The target is the R3H domain-containing protein from Granulicella sp. WH15.

Target sequence: MSKLNNLSNRVVCFLNRVIRQSGLGLEFQVEIERRCDCGCGEDGLLVVFEGPDTDLLLANRSELLTALEHVTAAMLRLPASRRRVLSFDVGSLRAEREQRLYCEAAVAMNLVESTGRMYSFAPMVRRDRHILIHQLEDHGLHAESVGVGWHRHVVVYPSTGLAYGGVGSSPPAESSSGLSSGTSPSLGLT

Starting antibody Fv, heavy and light chains, each numbered sequentially: VH: EVQLVESGPSLVKPSQTLSLTCSVTGDSVTSHLWNWIRKFPGNKLEFMGYIDKHGHIHYKPSLKSRISITRDTSKNQYFLQLNSVTAEDTATYYCARSALYEDDDTFAMDYWGQGTSVTVSS VL: DIQMTQTTSSLSASLGDGITISCRASQDIDSYLNWYQQKPDGTVKLLIYYADSLHSGVPSRFSGSGSGTDYSLTISNLEQEDIATYFCQQAYDPSMTFGGGTKLEIK

Modelled complex:
């Protein structure tokens, strides 16, 4: 809304000043990040950096990128509950992450199809889980977030049984046997 | 309006199994994450375990050899079984619903039952 | 398991006063902290989730703050209905640990 546009303008002004004064070879784009389809959540801002000096942002486990995000959030006076309104990323890191997630999804789909068993991904942040779920569902597999807190991860299930024409229950999930863990064993089928 | 009601025995003998039922109205047991919590004499709360909307279960590790959480979607109920009870299991037992607050990627227990008092003694 | 400590087990205050209840985690819980109110009749209600987000229907005189390991619940303009025991609870990992509780009495 107009509040988010005002935040975006303030972010742009601040970062342009920082980049100009530092002399860093950086540029950035501000994107609207959709957070919730129900209308109960708030959209956020994603800042994606590009340029020859992005290696400086990523050095020492992204120390400078993280510090810049924190300082910018403080300049905007965002409370702790609203700090996720603003996120910083680097174009090369974003591309590498998306490629890694795509490869992980492909491996998981192959394992699920070959073994007929579900696959559990390692814990990951909400954004990455949504990317994975979207990719898996685009290929016709059911996937969902499981676990709580920092243990939240994606689980992907095999297709609803056999080839076209089968009438059966979909996901094996559920019932009294319950799923006990956040990780699925890797099955070495020959 | 969501309501949760615990039911079961108020007295259980040592070494027996404690079985409790949570009856849910105003919501489906397949729509949220459902917890069991107990409150000991001395007012200490202990989370025991949950069953989520997909049927995935988590137990507190110290209890996992004795605890079972199940649900019955046709009756809109979920259950606690605690095997081999001792006097240390004397507590008030609560069922509670957790909602997912998606913007913060966190769960919080937004509806609780009134609690049922269970005493374990000979 | 992550330990949650509420060092003050009991507080006494007058109507209209403000109070602050503290909660400390044994490790950084990244604002994954909830506050609950248990009335004398046994009724439990969620007050605050994610350190400082007010649950729907909770009066604005309740507020949460904190980060890392240290968190607080503040109640301003105390009313008779605020007589209760207040529990913090971490939602950072599956142990879902509660604090020991802080009992509030008016007087």

Every structure and every binding effect described here was computed, not measured in an experiment.

The first candidate carried a single mutation, light-chain Tyr92Gly, in CDR-L3. In the starting design, Tyr92 made a backbone-to-backbone hydrogen bond with the target's Trp150 and also packed its ring against that tryptophan. The light-chain Tyr92Gly variant showed better predicted binding, and it became the running best. Gly92 kept the backbone hydrogen bond, while light-chain Ile2, Ile29 and Tyr32 now packed on Trp150. Removing the bulky ring probably made room for these neighbors to share the tryptophan's large nonpolar surface.

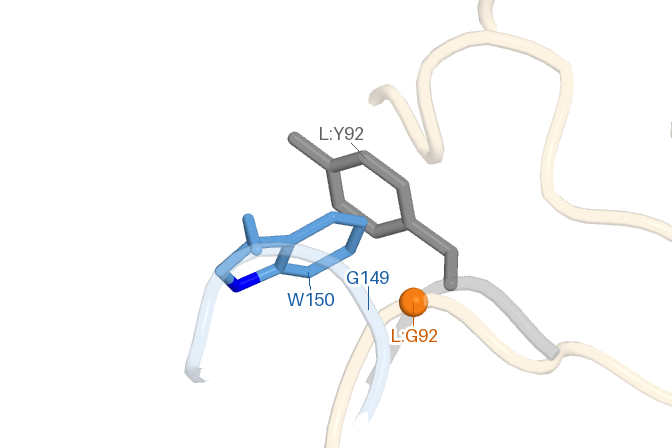
Close-up of light-chain Tyr92Gly with the target's Gly149 and Trp150; the old side chain is gray, the new one orange and the target's residues blue. Throughout, dashed lines are the polar contacts of just the one model drawn; only those that persist from model to model count as bonds in the text.

The next candidate added heavy-chain Ile57Tyr/Leu100Asp to the running best. Ile57, in CDR-H2, had no lasting contact with the target, whereas Leu100, in CDR-H3, packed on the target's Arg152. It was through Ile57Tyr/Leu100Asp that the binder was modified, and its predicted affinity for the target fell sharply, so the running best stayed as it was. The model could not place either new side chain reliably, so there were no contacts to interpret. Leu100Asp gave up nonpolar surface, which may have contributed, but the pair could not be separated.

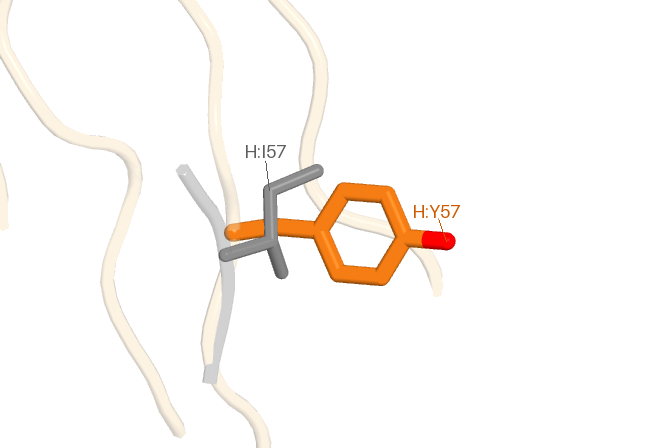
Close-up of heavy-chain Ile57Tyr, with the variant laid onto the earlier design's pose; no target residue is close enough to be drawn.

Heavy-chain His56Phe/Glu102Gly came next. His56, in CDR-H2, hydrogen-bonded to the target's Glu144 and Tyr157 and packed on Val146; Glu102, in CDR-H3, made a hydrogen bond to Arg126 through its backbone. Our model suggested that His56Phe/Glu102Gly did not noticeably affect recognition of the target, and neither mutation was carried forward. Phe56 packed on the target's Met118, Val146, Val155 and Tyr157, while Gly102 only grazed Cys40 and Gly41. The pose shifted: heavy-chain Asp103 gained a salt bridge with Arg35, but heavy-chain Phe107 lost its packing on Arg152. The new nonpolar packing may simply have offset the lost polar contacts.

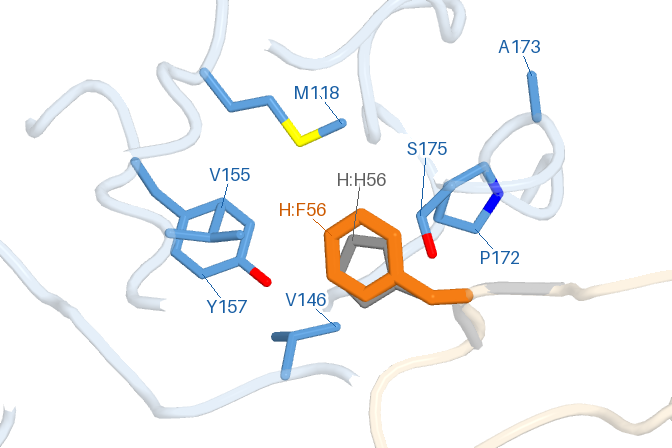
Close-up of heavy-chain His56Phe, with the old binder laid onto the new pose, near the target's Met118, Val146, Val155, Tyr157, Pro172, Ala173 and Ser175.

Another candidate combined heavy-chain His56Phe/Ile57Tyr/Glu102Gly, again on the running best. The residues replaced were the same polar His56, the Ile57 without a steady partner, and Glu102 with its backbone hydrogen bond to the target's Arg126. The His56Phe/Ile57Tyr/Glu102Gly variant showed essentially unchanged predicted binding, and the running best was kept. Phe56 now packed on Met118, Val146, Val155, Tyr157, Pro171 and Leu187, but Tyr57 made only a glancing contact with Ser186, and Gly102 had no steady one. Heavy-chain Phe107 lost Arg152, and light-chain Tyr50 lost a hydrogen bond to Arg84. Once more, nonpolar gains at position 56 were probably balanced by losses elsewhere.

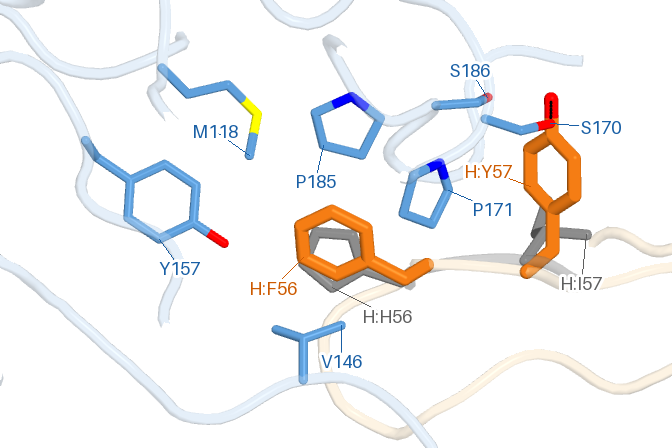
Close-up of heavy-chain His56Phe and Ile57Tyr, with the old binder laid onto the new pose, near the target's Met118, Val146, Tyr157, Ser170, Pro171, Pro185 and Ser186.

Heavy-chain Ile57Tyr/Glu102Gly/Asp104Ser followed. Ile57 and Glu102 were as before, and Asp104, in CDR-H3, lay only loosely against the target's Arg84. It was through Ile57Tyr/Glu102Gly/Asp104Ser that the binder was modified, and its predicted affinity for the target rose, so all three mutations entered the running best. Tyr57 packed on Ala173, while Gly102 and Ser104 made only slight contacts. In the shifted pose, heavy-chain Asp103 and light-chain Asp52 both formed salt bridges with Arg84, and light-chain Tyr50 packed on it; heavy-chain Leu100 let go of Arg152. The gain may reflect this attraction between opposite charges, though it cannot be assigned to any one mutation.

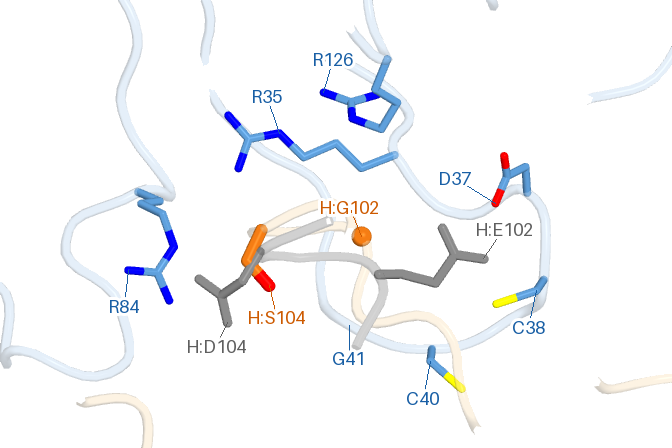
Close-up of heavy-chain Glu102Gly and Asp104Ser with the target's Arg35, Asp37, Cys38, Cys40, Gly41, Arg84 and Arg126.

Heavy-chain Asp103Glu/Phe107Trp was then tried on the new running best. Both positions are in CDR-H3: Asp103 bound the target's Arg84 through a salt bridge and a backbone hydrogen bond, and Phe107 packed on Val148 and Arg152. Our model suggested that Asp103Glu/Phe107Trp hindered recognition of the target, and the running best did not change. Glu103 only skimmed Arg35, Gly41, Glu42 and Arg84. Trp107 kept Val148 and added a side-chain hydrogen bond to the backbone of Gly147, and heavy-chain Leu100 regained Arg152. The likeliest cost was the weakened hold on Arg84: glutamate has the same charge as aspartate but is longer.

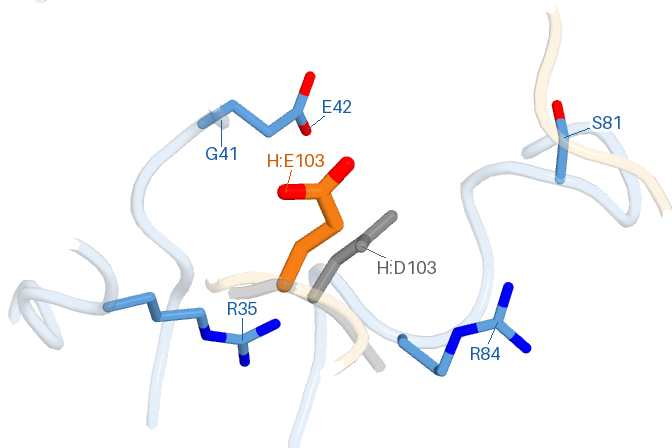
Close-up of heavy-chain Asp103Glu with the target's Arg35, Gly41, Glu42, Ser81 and Arg84.

The next candidate paired heavy-chain His56Phe with light-chain Asp52Leu. His56 still held the target's Glu144 and Tyr157 by hydrogen bonds and packed on Val146, and Asp52, in CDR-L2, formed salt bridges with Arg83 and Arg84. The heavy-chain His56Phe/light-chain Asp52Leu variant showed better predicted binding, and both mutations joined the running best. Phe56 packed on Met118, Val146, Gly166 and Val167, Leu52 settled on Ala80 and Ser81, and heavy-chain Leu100 regained Arg152. The salt bridge from heavy-chain Asp103 to Arg84 was lost, although a backbone hydrogen bond to that arginine remained. Nonpolar packing may have outweighed the lost polar contacts, but the two mutations were not tested apart.

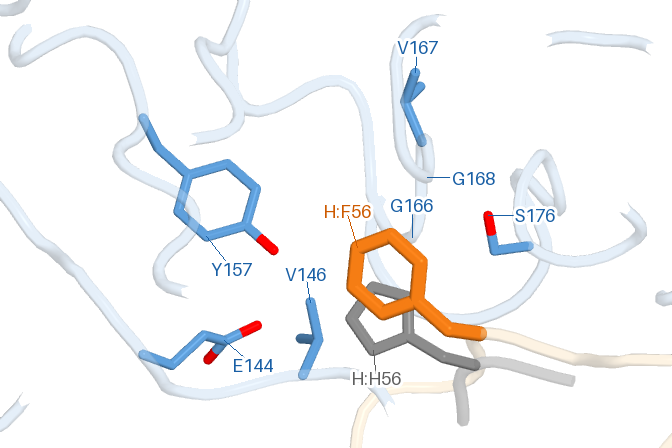
Close-up of heavy-chain His56Phe with the target's Glu144, Val146, Tyr157, Gly166, Val167, Gly168 and Ser176.

Heavy-chain Tyr57Gln/Tyr101Ile was next combined with light-chain Asp28Ile. Tyr57 had no steady contact in this pose, Tyr101, in CDR-H3, packed on the target's Cys40, and Asp28, in CDR-L1, lightly touched Trp150. It was through heavy-chain Tyr57Gln/Tyr101Ile and light-chain Asp28Ile that the binder was modified, and its predicted affinity for the target fell sharply; none was kept. Gln57 and Ile101 found no steady partner, and Ile28 touched Trp150 no more firmly than Asp28 had. Heavy-chain Phe56 also lost Val146. The missing aromatic contact at position 101 is a plausible contributor, but the three mutations came together.

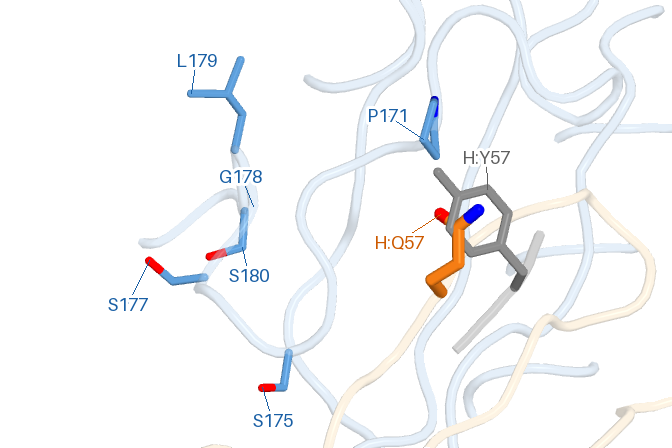
Close-up of heavy-chain Tyr57Gln with the target's Pro171, Ser175, Ser177, Gly178, Leu179 and Ser180.

A further candidate joined heavy-chain Phe56Met/Asp103Asn with light-chain Leu52Asp. In the running best, Phe56 packed on the target's Met118, Val146, Gly166 and Val167, Asp103 made its backbone hydrogen bond to Arg84, and Leu52 packed on Ala80 and Ser81. Our model suggested that heavy-chain Phe56Met/Asp103Asn with light-chain Leu52Asp severely hindered recognition of the target, and all three were dropped. Met56 packed only on Val146 and Thr183, and Asn103 made slight contacts. Asp52 did form a salt bridge with Arg84, but that evidently did not compensate, perhaps because nonpolar packing was lost at both 56 and 52.

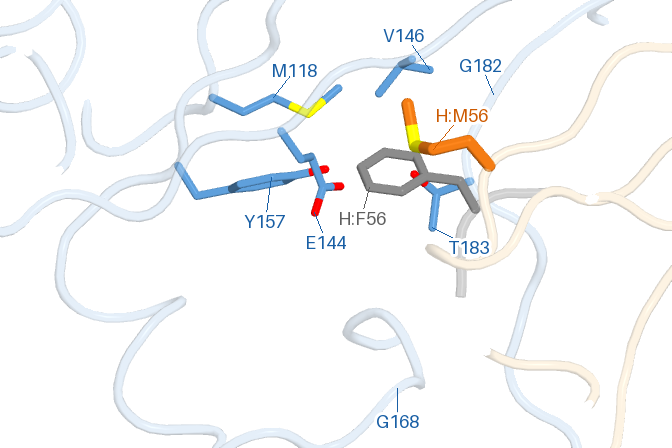
Close-up of heavy-chain Phe56Met with the target's Met118, Glu144, Val146, Tyr157, Gly168, Gly182 and Thr183.

Heavy-chain Tyr57Ile with light-chain Gly92Tyr restored the starting residues at two positions. Tyr57 had no steady contact, and Gly92 held the target's Trp150 by its backbone hydrogen bond. The heavy-chain Tyr57Ile/light-chain Gly92Tyr variant showed poorer predicted binding, and the running best stood. Ile57 was equally without a partner. Tyr92 kept the backbone bond and packed on Trp150, but light-chain Ile2, Ile29 and Tyr32 all lost that tryptophan. This mirrors the first candidate and fits the idea that a large side chain at 92 crowds its neighbors out.

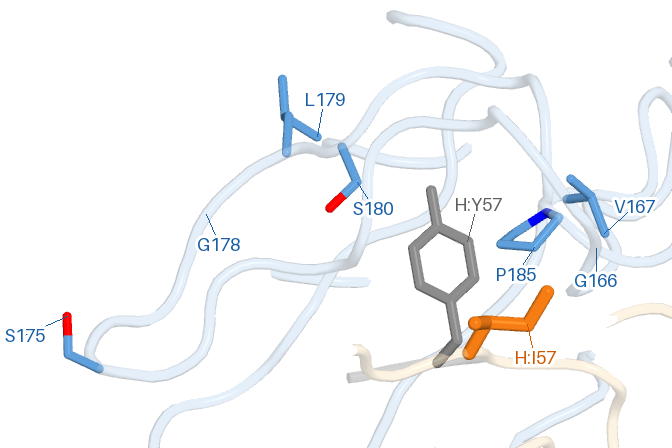
Close-up of heavy-chain Tyr57Ile with the target's Gly166, Val167, Ser175, Gly178, Leu179, Ser180 and Pro185.

Light-chain Leu52Ile was tested alone. Leu52 packed on the target's Ala80 and Ser81. It was through Leu52Ile that the binder was modified, and its predicted affinity for the target fell, so leucine was retained. Ile52 packed on the same two residues, so the contacts do not explain the loss. Isoleucine's different branching may fit less well here, but that is only a guess.

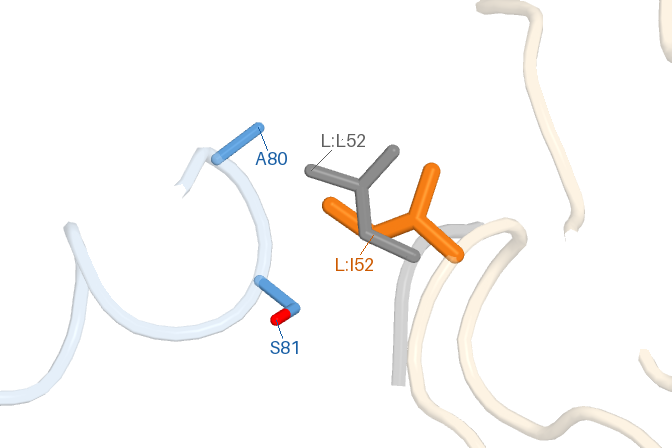
Close-up of light-chain Leu52Ile with the target's Ala80 and Ser81.

Heavy-chain Asp103Glu was then tested by itself. Asp103 made a backbone hydrogen bond to the target's Arg84. Our model suggested that Asp103Glu hindered recognition of the target, and aspartate stayed. Glu103 packed on Arg35 and Gly41 instead, and heavy-chain Gly102 gained a backbone hydrogen bond to Arg126. With the charge unchanged, the extra length of glutamate is the probable reason that the contact with Arg84 was lost.

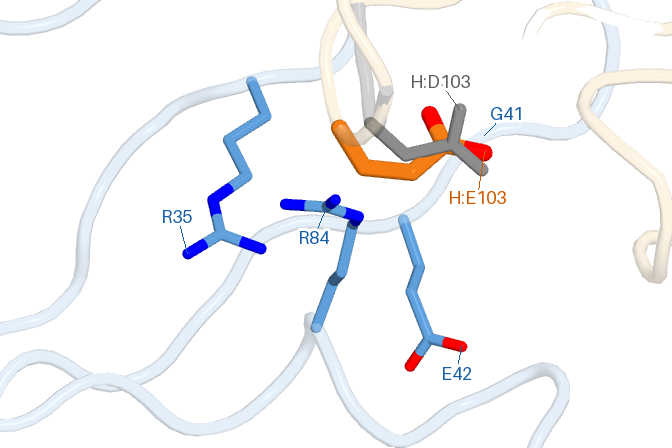
Close-up of heavy-chain Asp103Glu with the target's Arg35, Gly41, Glu42 and Arg84.

Heavy-chain Phe56Tyr was combined with light-chain Ile29Val/Ser53Trp. Phe56 packed on the target's Met118, Val146, Gly166 and Val167, Ile29 on Trp150, and Ser53, in CDR-L2, just reached Ser81. The heavy-chain Phe56Tyr/light-chain Ile29Val/Ser53Trp variant showed poorer predicted binding, and nothing was carried forward. Tyr56 hydrogen-bonded to Tyr157 and packed on Val146, Pro171 and Pro172; Val29 stayed on Trp150; Trp53 packed on Ser81 and Arg84 and hydrogen-bonded to the backbone of Ser81. Meanwhile, heavy-chain Asp103 lost its bond to Arg84, and light-chain Leu52 lost Ala80. The bulk of Trp53 may have disturbed its neighbor Leu52, though no single mutation can be blamed.

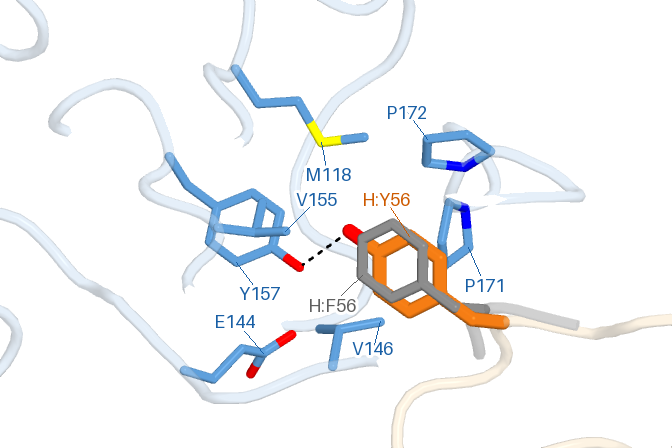
Close-up of heavy-chain Phe56Tyr with the target's Met118, Glu144, Val146, Val155, Tyr157, Pro171 and Pro172.

Heavy-chain Asp103Asn was also tested alone, against the same backbone hydrogen bond from Asp103 to the target's Arg84. It was through Asp103Asn that the binder was modified, and its predicted affinity for the target fell; aspartate was kept. Asn103 made only slight contacts with Arg35, Gly41, Glu42 and Arg84. Asparagine is close to aspartate in size but uncharged, so losing a negative charge beside arginines is the likely reason.

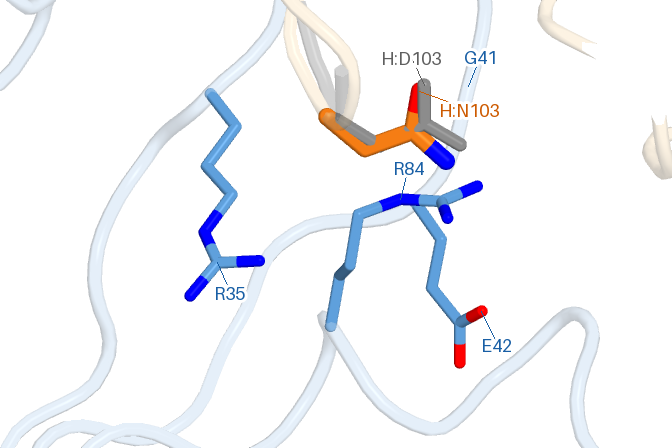
Close-up of heavy-chain Asp103Asn with the target's Arg35, Gly41, Glu42 and Arg84.

Heavy-chain Leu100Phe/Asp105Glu was joined by light-chain Ser53Ile. Leu100 packed on the target's Arg152, Asp105, in CDR-H3, formed salt bridges with Arg129 and Arg152, and Ser53 lightly touched Ser81. Our model suggested that heavy-chain Leu100Phe/Asp105Glu with light-chain Ser53Ile severely hindered recognition of the target, and the running best was unchanged. Phe100 packed on Cys36 and Arg152, Glu105 added Arg126 to its salt bridges, and Ile53 gained nothing. Heavy-chain Phe107 lost Arg152, but that alone hardly accounts for so large a drop, and the contacts leave it largely unexplained.

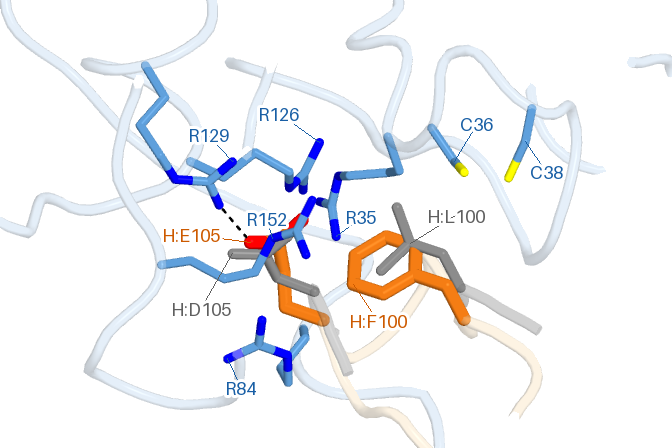
Close-up of heavy-chain Leu100Phe and Asp105Glu with the target's Arg35, Cys36, Cys38, Arg84, Arg126, Arg129 and Arg152.

The best design overall was therefore the one that gained heavy-chain His56Phe and light-chain Asp52Leu, on top of heavy-chain Ile57Tyr/Glu102Gly/Asp104Ser and light-chain Tyr92Gly. Its predicted binding was far better than that of the starting antibody.

Final antibody Fv, heavy and light chains: VH: EVQLVESGPSLVKPSQTLSLTCSVTGDSVTSHLWNWIRKFPGNKLEFMGYIDKHGFYHYKPSLKSRISITRDTSKNQYFLQLNSVTAEDTATYYCARSALYGDSDTFAMDYWGQGTSVTVSS VL: DIQMTQTTSSLSASLGDGITISCRASQDIDSYLNWYQQKPDGTVKLLIYYALSLHSGVPSRFSGSGSGTDYSLTISNLEQEDIATYFCQQAGDPSMTFGGGTKLEIK

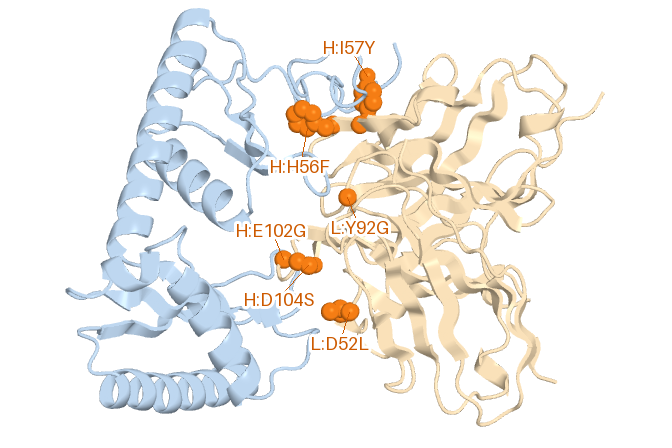
The whole final complex, with the target pale blue, the binder pale orange and the side chains that differ from the start shown as orange spheres.

The predictions favored a binder that met this target's arginines with well-placed acids and its nonpolar patches with side chains of the right size. The firmest lessons came from mutations tested alone. Heavy-chain position 103 favored aspartate, near the target's Arg84: both the longer glutamate and the uncharged asparagine were predicted to be worse. Light-chain position 92 favored glycine, which left Trp150 open to Ile2, Ile29 and Tyr32. Light-chain position 52 favored leucine over isoleucine on Ala80 and Ser81; its advantage over aspartate was seen only in combinations.

Other lessons are less certain. Heavy-chain position 56 seemed to suit phenylalanine, near Met118 and Val146, but that mutation was neutral in two earlier combinations, and tyrosine and methionine were tried only alongside other changes. Heavy-chain Leu100 and Asp105, both at Arg152, and Tyr101, on Cys40, are best left alone, since every combination that altered them was predicted to be far worse. The same caution applies to heavy-chain Phe107, on Val148 and Arg152. Heavy-chain Tyr57 belonged to the best design without a steady contact, so its role remains open. What the predictions advise against is bulk at light-chain 92, a changed length or charge at heavy-chain 103, and the assumption that an added salt bridge or hydrogen bond must help: several candidates gained one and were still predicted to bind less well.